# A helical minibinder against ribosome-binding factor A

Target, ribosome-binding factor A from the Bacteroidota/Chlorobiota group: METKRQKRIAKIIQQDLAEILQGEIRRAGVKNFLVSVTKTYVTPDLTLARVYVSIFPPEKADESVAALRQNAKLIKHAVAQRVRHQLRKMPDLEFYRDDTLDYIERIDEALGNKPPRKNESGEKNDEAS

Starting binder, 63 residues: MSEEMKRKLKELDDLIFRLEMKIMFFNLKIRVGGISEEEAREELREMRELIEQIEEKIEEILQ

In silico complex, binder last:
Amino acid sequence: METKRQKRIAKIIQQDLAEILQGEIRRAGVKNFLVSVTKTYVTPDLTLARVYVSIFPPEKADESVAALRQNAKLIKHAVAQRVRHQLRKMPDLEFYRDDTLDYIERIDEALGNKPPRKNESGEKNDEAS
Amino acid sequence: MSEEMKRKLKELDDLIFRLEMKIMFFNLKIRVGGISEEEAREELREMRELIEQIEEKIEEILQ
């Protein structure tokens, strides 16, 4: 069971990290590229945060996660500066790809929940969640 | 559009994406502070190599 402090640190990281990445993507003018922070878990000793990211389009996901990992110390420092008044000690960051949406879409297609390409009035099928 | 042209355009897009990522993190390093002049020069050399690859790919496509 996660402690209140683990949950609080995870929430701060998830929010402020997402804002930093979104801001950097916007400043760089990178088109057709989205990064979402979908899950964040902090270890019980509060020294490590495991950050899961969803990347669109999926073909850029592996390179994007590799770039995040390569820059993890830089990103940690940037988040630490932003949250200095909320956190005195920032955990190390580890980045992982969250491909849950791709997996759910493949399951929906296999089960026939998402129709193949066609025009339908009144679509009833859920997309993946 | 031919399959060969589609392939070449995708390869170009991949190279451009790599450059975009390098520029994004380089700018973040500058904004956050702590990058030395030597480190900045190394980053710029890596960007230059990638720019050269992009130029070569464009010329290949324009052939």
């Amino acid at each position: 069971m996660e402690t209140k402090r683990q949950k609080r640190i995870a929430k701060i990281i998830q929010q402020d990290l997402a804002e930093i990445l979104q801001g950097e993507i916007r400043r760089a003018g990178v088109k057709n590229f989205l990064v979402s922070v979908t899950k964040t878990y902090v270890t019980p000793d509060l020294t490590l945060a495991r950050v899961y990211v969803s990347i669109f389009p999926p073909e850029k996901a592996d390179e994007s996660v590799a770039a995040l990992r390569q820059n993890a110390k830089l990103i940690k420092h940037a988040v630490a500066q932003r949250v200095r008044h909320q956190l005195r000690k920032m955990p190390d960051l580890e980045f992982y790809r969250d491909d849950t949406l791709d997996y759910i879409e493949r399951i929906d297609e296999a089960l026939g929940n998402k129709p193949p390409r066609k025009n339908e009035s009144g679509e009833k099928n859920d997309e993946a969640s | 559009m031919s399959e060969e042209m589609k392939r070449k355009l995708k390869e170009l897009d991949d190279l451009i994406f790599r450059l975009e990522m390098k520029i994004m993190f380089f700018n973040l390093k500058i904004r956050v502070g702590g990058i030395s002049e030597e480190e900045a020069r190394e980053e710029l050399r890596e960007m230059r190599e990638l720019i050269e690859q992009i130029e070569e790919k464009i010329e290949e496509i324009l052939q």

The binder lays its first helix across the target. Binder Phe17, Glu20 and Met21 meet a target loop carrying Val30 and Phe33, while binder Met24, Phe25 and Leu28 cover a helical surface that includes target Ile25, Ala67, Leu74 and Ile75. Salt bridges flank this largely nonpolar patch: binder Asp13 and Arg18 pair with target Lys60 and Glu63 at one end, and binder Arg31 with target Glu24 at the other.

Nothing is measured in a lab: every structure and outcome is a computed prediction. Each variant carries mutations in the binder and is built from, and compared with, the incumbent, the best design so far.

## The nonpolar face and its edges

M21Y/L28V is expected to weaken binding greatly. In the starting binder, Met21 rests against target Val30 and Phe33, and Leu28 against target Glu24 and Leu74. The variant cannot be placed reliably, so its contacts are unknown. Tyrosine may be too bulky beside the loop, or valine too short and less comfortable in a helix.

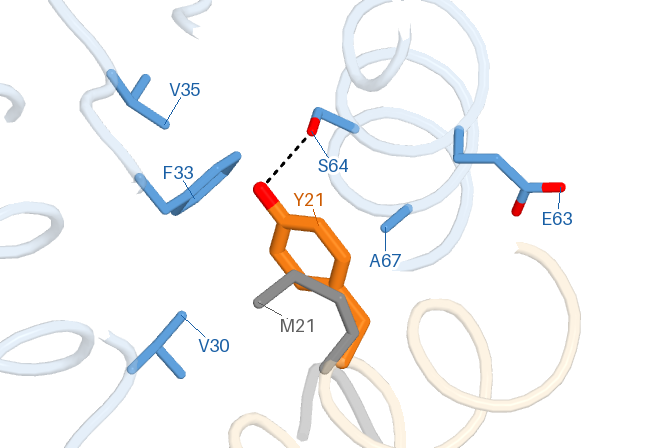
M21Y, with the old side chain gray, the new one orange, and target residues including Val30, Phe33 and Ala67 blue. Here and below, any dashes link polar atoms that lie close in one sampled model; the discussion ignores those that don't recur across predictions.

After L28M/E38R, the binder is predicted to hold the target more tightly than the starting design does, and this variant becomes the incumbent. Binder Met28 keeps leucine's partners, target Glu24 and Leu74, and its longer, flexible chain may fit them better. Position 38, on the binder's second helix, makes no lasting contact before or after, and binder Val32 loses a backbone hydrogen bond to target Gln81. The contacts do not explain the gain or assign it to either mutation.

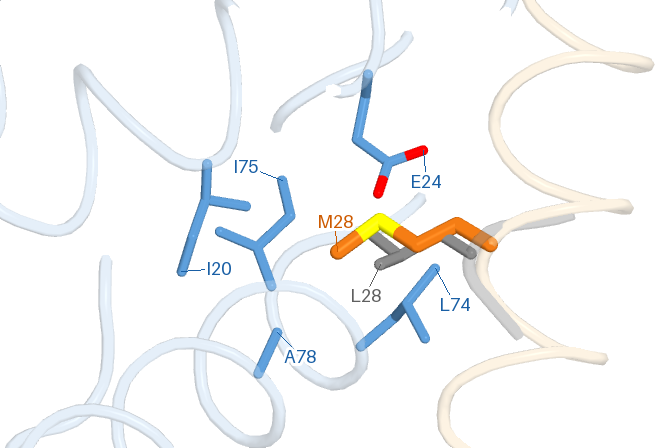
L28M among target Ile20, Glu24, Leu74, Ile75 and Ala78.

The modelled grip of the D13N/V32W variant loosens. Binder Trp32 reaches much more of the target than valine does, lying against Ala78 and Gln81, with a hydrogen bond to Glu24 and a backbone one to His77. However, neutral Asn13 gives up the salt bridge to target Lys60, and binder Met21 leaves target Val30. Added contacts at one end may not repay losses elsewhere.

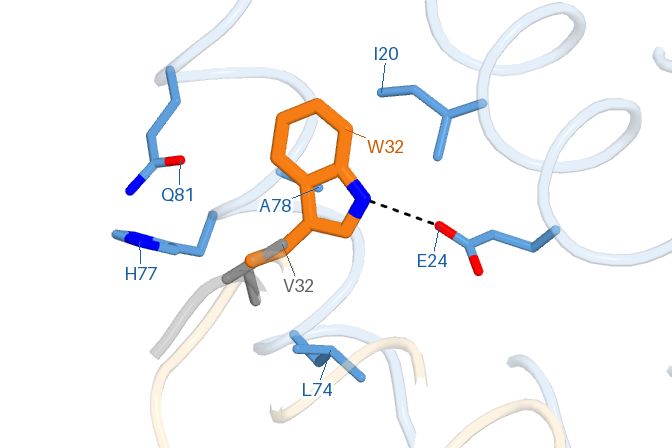
V32W beside target Glu24, His77, Ala78 and Gln81.

E20Q/F25H is expected to weaken binding sharply. In the incumbent, Glu20 leans on target Val30, and Phe25 sits among target Ala67, Asn71, Leu74 and Ile75. No dependable pose emerges for the variant. A smaller, more polar histidine plausibly suits that mostly nonpolar site poorly, though glutamine may contribute too.

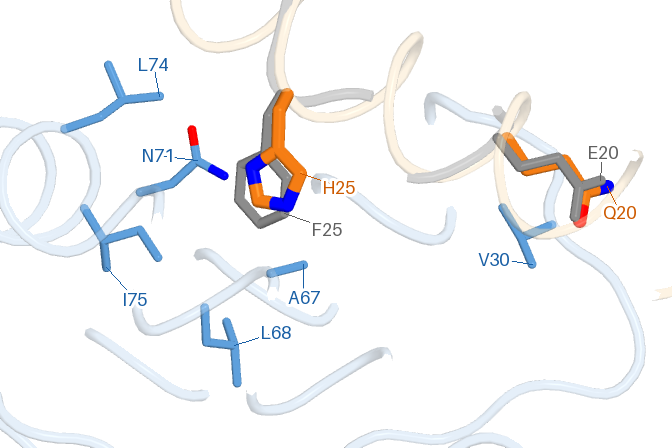
F25H and E20Q with target Val30, Ala67, Asn71, Leu74 and Ile75.

## Around target Glu24 and Leu74

After K10Q/R31F, the binder is predicted to hold on far more loosely than the incumbent does. Binder Arg31 pairs with target Glu24 and lies along target Arg27 despite their shared charge; phenylalanine keeps neither contact. Binder Gln10 drops a faint contact with target Glu59, and Met21 parts from target Val30, although Val32 settles on target Leu74. The missing salt bridge is the likeliest cost.

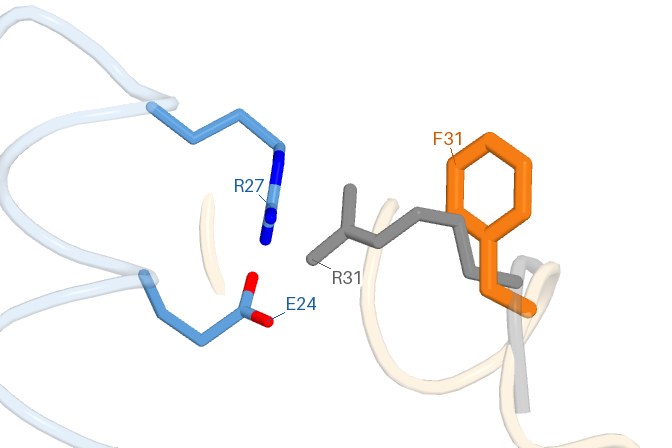
R31F near target Glu24 and Arg27.

The computed grip of the K10E/R31Q variant slackens. Binder Gln31 is polar but uncharged and only grazes target Glu24 and Arg27, while Glu10 finds no steady partner. Binder Met28 and Val32 pick up target Ile75 and Leu74, respectively, and Met21 loses target Val30. Polarity alone seems a poor substitute for arginine's charge and reach.

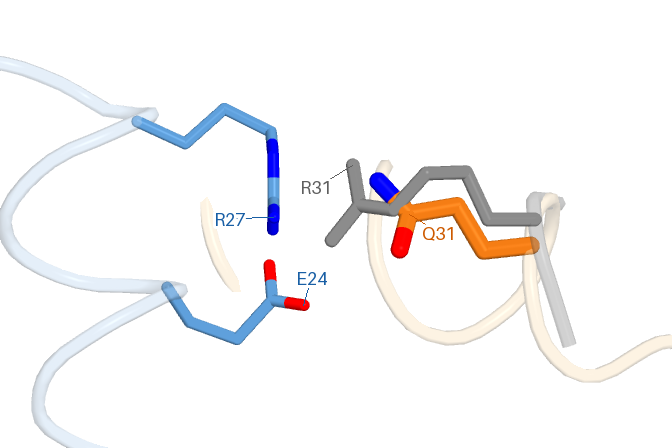
R31Q alongside target Glu24 and Arg27.

R18E/R31Y is expected to weaken binding by a wide margin. Binder Tyr31 still lies against target Arg27, but the salt bridge to target Glu24 goes. So does the one to target Glu63, which binder Glu18 would tend to repel. Binder Met28 gains target Ile75 and Val32 regains its bond to target Gln81, while Met21 loses target Val30. Breaking charge pairs at both ends probably dominates.

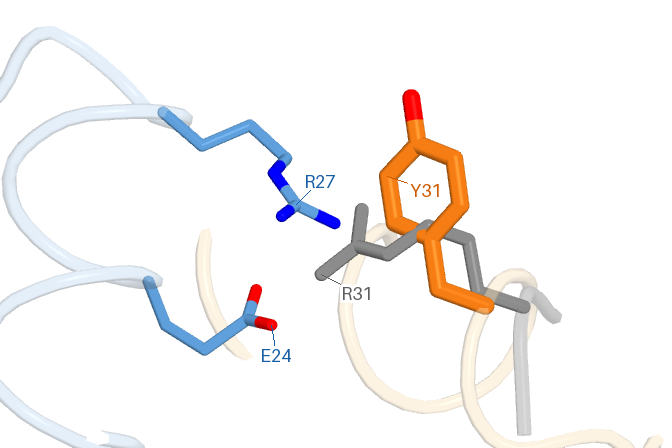
R31Y with target Glu24 and Arg27.

After E20V/M28K, the modelled hold on the target is much looser than the incumbent's. Binder Lys28 keeps methionine's partners and adds a salt bridge to target Glu24, and Lys29 gains a hydrogen bond to target Asn71. Target Val30, however, loses binder Met21 and is only brushed by Val20. Poorer loop coverage, or the cost of shielding a charge from water beside target Leu74, could outweigh the new polar bonds.

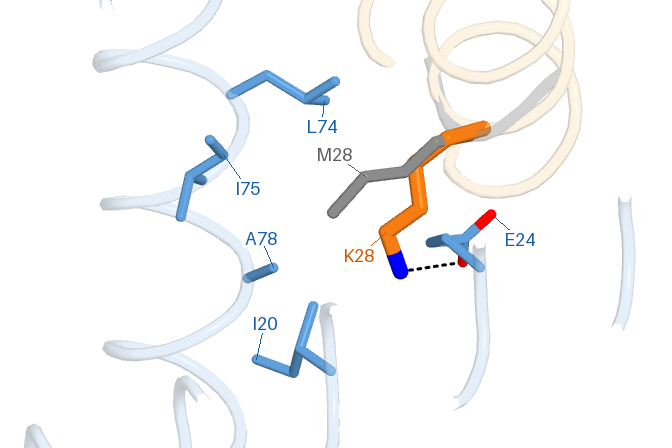
M28K amid target Glu24, Leu74, Ile75 and Ala78.

The predicted grip of the E20D/K29M variant neither tightens nor loosens, so the incumbent stays. The shorter binder Asp20 scarcely reaches target Val30, while Met29 rests on target Leu74 as lysine does. That contact appears to need a carbon chain more than a charge, although opposing effects of the two mutations could also cancel.

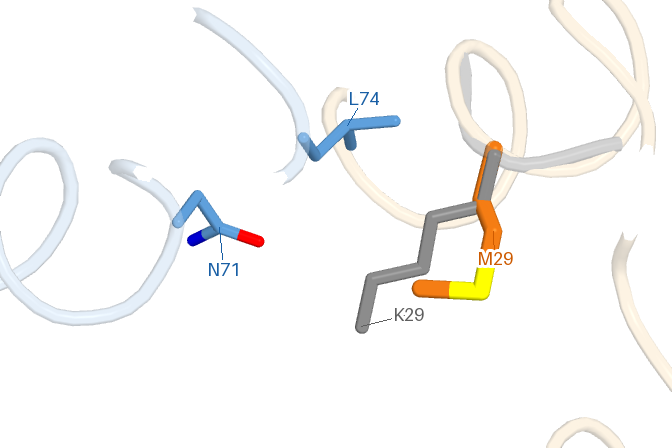
K29M next to target Asn71 and Leu74.

E20Q/R31K is expected to weaken binding. Binder Gln20 still meets target Val30. Binder Lys31 keeps the salt bridge to target Glu24, but stays near the positive charge of target Arg27 without resting against it. Elsewhere, binder Met28 and Val32 gain nonpolar contacts, while Arg18 and Met21 lose some. Arginine's flat guanidinium group, which can stack on another arginine, may offer something at position 31 that charge alone does not.

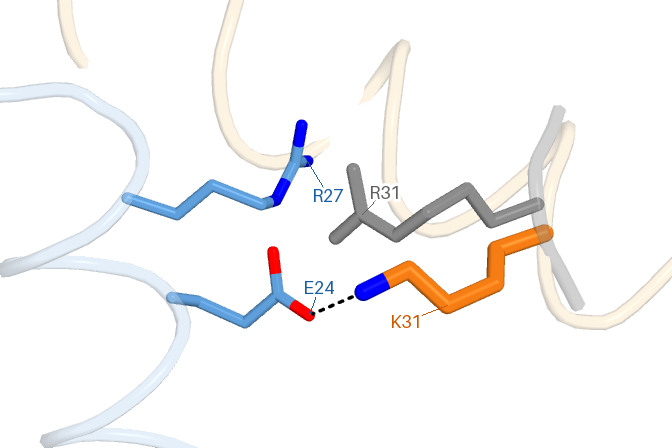
R31K beside target Glu24 and Arg27.

## The Val30–Phe33 loop and nearby Glu63 on the target

After F17M/V32M, the binder is predicted to hold the target more loosely than the incumbent does. Binder Phe17 spans target Phe33, Lys60 and Glu63, whereas methionine misses Glu63. Binder Met32 makes fuller contact with target Leu74 and Ala78 than valine does, but Met21 slips off target Val30. The broad ring at position 17 may be worth more than the extra contact at 32.

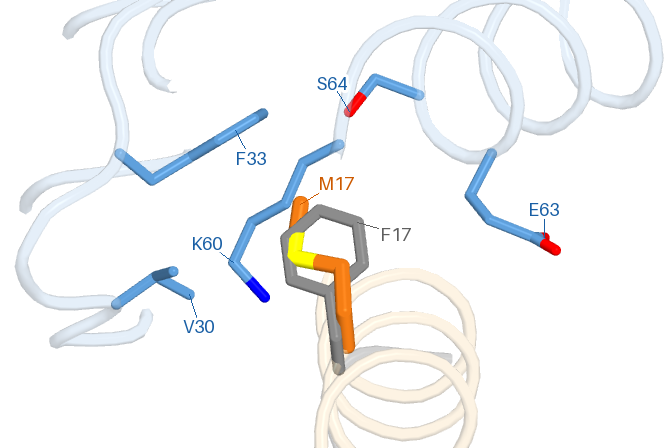
F17M among target Val30, Phe33, Lys60 and Glu63.

The modelled grip of the D14E/M21E variant loosens. Neither acid at binder position 14 engages the target steadily. Binder Glu21 trades methionine's nonpolar contacts with target Val30 and Phe33 for a hydrogen bond to target Ser64, and sits close to target Glu63. Lost hydrophobic contact and repulsion between carboxylates are both plausible causes.

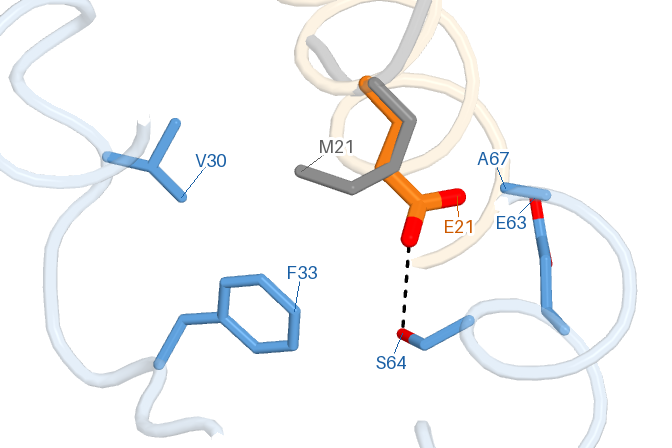
M21E with target Val30, Phe33, Glu63 and Ser64.

R18K/E20L is expected to reduce affinity. Binder Lys18 still touches target Glu63 but no longer forms the salt bridge, so conserving a charge does not guarantee its pairing. Binder Leu20 meets target Val30 as glutamate does, while Met21 loses that residue and Val32 gains target Leu74. Lysine's shorter reach may account for the decline.

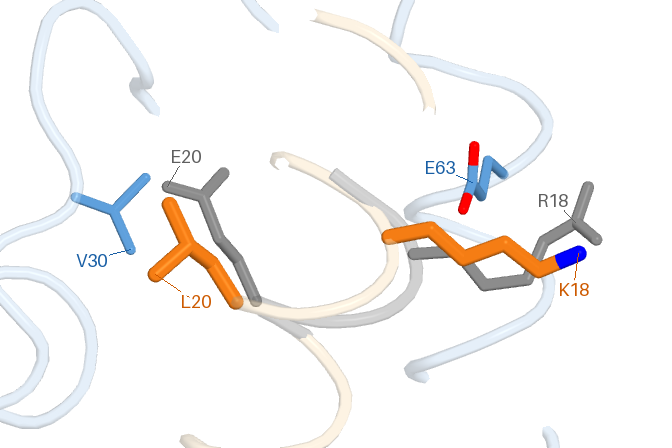
R18K and E20L near target Glu63 and Val30.

After K10D/K29Y, the computed hold is looser than the incumbent's. The binder adopts a different pose. Where its Lys29 lies on target Leu74, Tyr29 instead contacts target Ile25, Ala28, Val30 and Phe33 and hydrogen-bonds to the backbone of target Glu24. Binder Asp10 lacks lysine's faint contact with target Glu59. Tyrosine's new partners thus belong to a rearranged interface and are not simply additions to the old one.

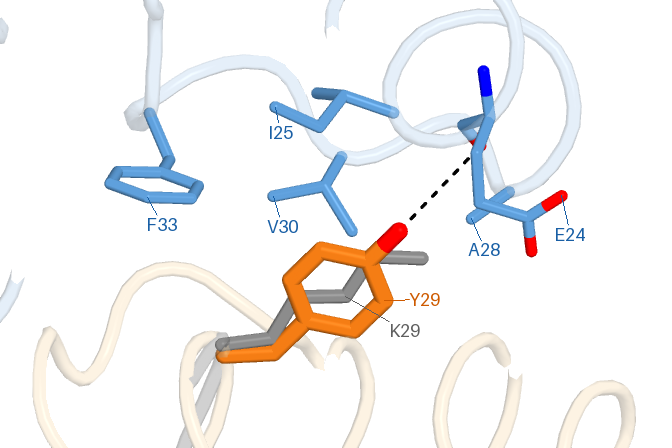
K29Y, with the old binder laid onto the new pose, by target Glu24, Ile25, Ala28, Val30 and Phe33.

## Along the binder's first helix

The predicted grip of the R31H/V32T variant loosens drastically. The incumbent's Arg31 bridges to target Glu24, and its Val32 skims target Leu74, His77 and Ala78. The variant's placement is too uncertain to read contacts from. Histidine is short and mostly neutral, so it probably cannot keep the bridge, and threonine adds polarity beside a largely nonpolar surface.

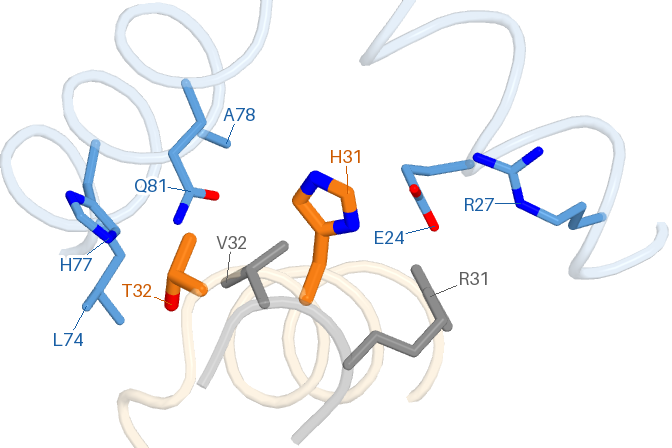
V32T and R31H with target Glu24, Arg27, Leu74, His77 and Ala78.

F17M/F25L is expected to weaken binding severely. It removes the binder's rings from beside target Phe33 and from the site around target Ala67 and Ile75, and no trustworthy pose remains. Both replacements are hydrophobic, which suggests that size and shape matter as well. The milder decline of F17M/V32M points toward a cost for Leu25, without isolating it.

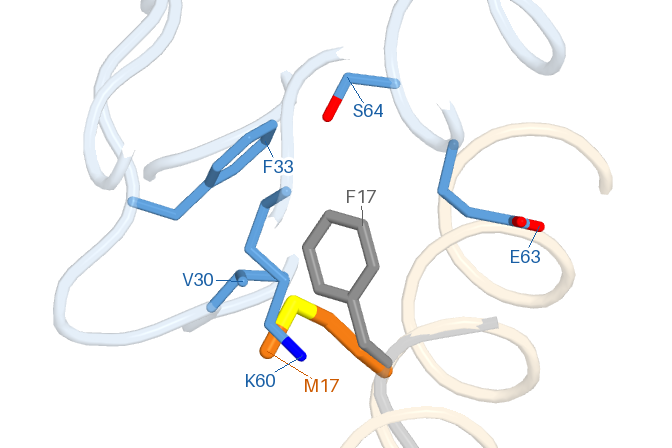
F17M, with the variant laid onto the earlier design's pose, near target Phe33, Lys60 and Glu63.

After M21R/F25S, the binder is predicted to hold on far more loosely than the incumbent does. Binder Met21 and Phe25 sit a helical turn apart and together cover the target from Phe33 to Ile75. The variant has no reliable placement, but a charged residue next to a small polar one would be expected to break up this hydrophobic centre.

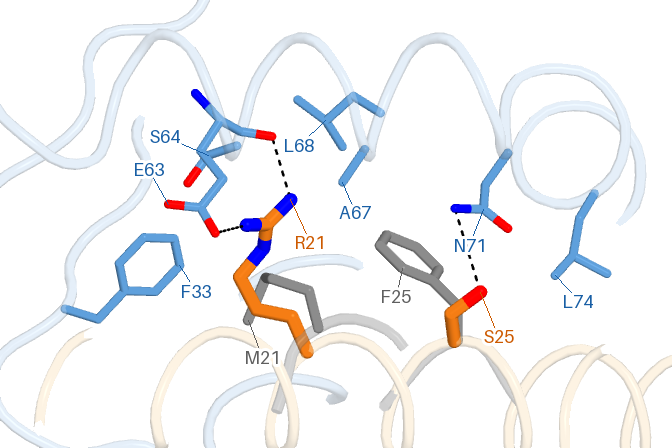
M21R and F25S among target Phe33, Glu63, Ala67, Asn71 and Leu74.

The modelled grip of the D14M/M21L variant tightens, making it the incumbent. Binder Asp14 has no steady partner, whereas Met14 lies across target Glu59, Lys60 and Glu63, presumably along their carbon stems. Binder Leu21 keeps target Phe33 and exchanges Val30 for Ala67, while binder Phe17 takes up target Val30. The gain comes even though binder Asp13 loses its salt bridge and Arg18 lies less closely on target Glu63. Wider nonpolar coverage and the removal of an acid near target glutamates may both help, but neither mutation can be credited alone.

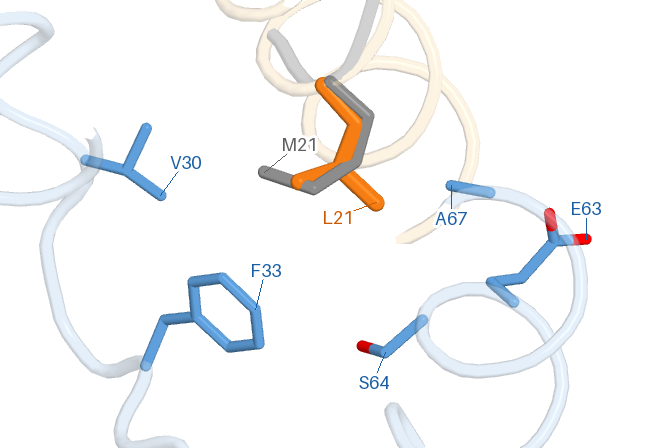
M21L beside target Val30, Phe33, Ser64 and Ala67.

## The whole interface

The best design carries D14M/M21L/L28M/E38R. It is predicted to bind far better than the starting binder, with a confidently modelled interface.

Final binder: MSEEMKRKLKELDMLIFRLELKIMFFNMKIRVGGISEREAREELREMRELIEQIEEKIEEILQ

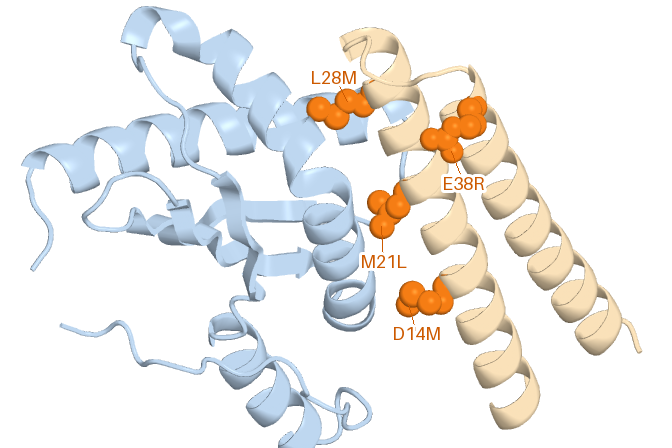
The final complex, with the target pale blue, the binder pale orange, and side chains that differ from the start as orange spheres.

The predictions favor a continuous hydrophobic stripe on one helix, with an arginine toward each end. Because mutations come in pairs, each preference at a single position is an inference.

In the stripe, they favor phenylalanine at binder position 17, against the target loop, and at 25, against target Ala67, Asn71 and Ile75. Nonpolar chains fill in around the rings: Met14 over target Glu59, Lys60 and Glu63; Leu21 between target Phe33 and Ala67; and Met28 between target Glu24 and Leu74. Binder Met24 also belongs to the stripe but is never varied.

At the flanks, they favor binder Arg18 facing target Glu63 and binder Arg31 facing target Glu24. Every variant that replaces either fares worse, even with lysine. The binder's Asp13 salt bridge appears dispensable, and positions 20 and 29 tolerate aspartate and methionine together.

The predictions argue against charge at binder positions 21 and 28, smaller or more polar substitutes for the phenylalanines, and large rings at 21, 29 or 32. New hydrogen bonds and salt bridges bring no net predicted gain here when the binder also loosens its cover of the target's Val30–Phe33 loop.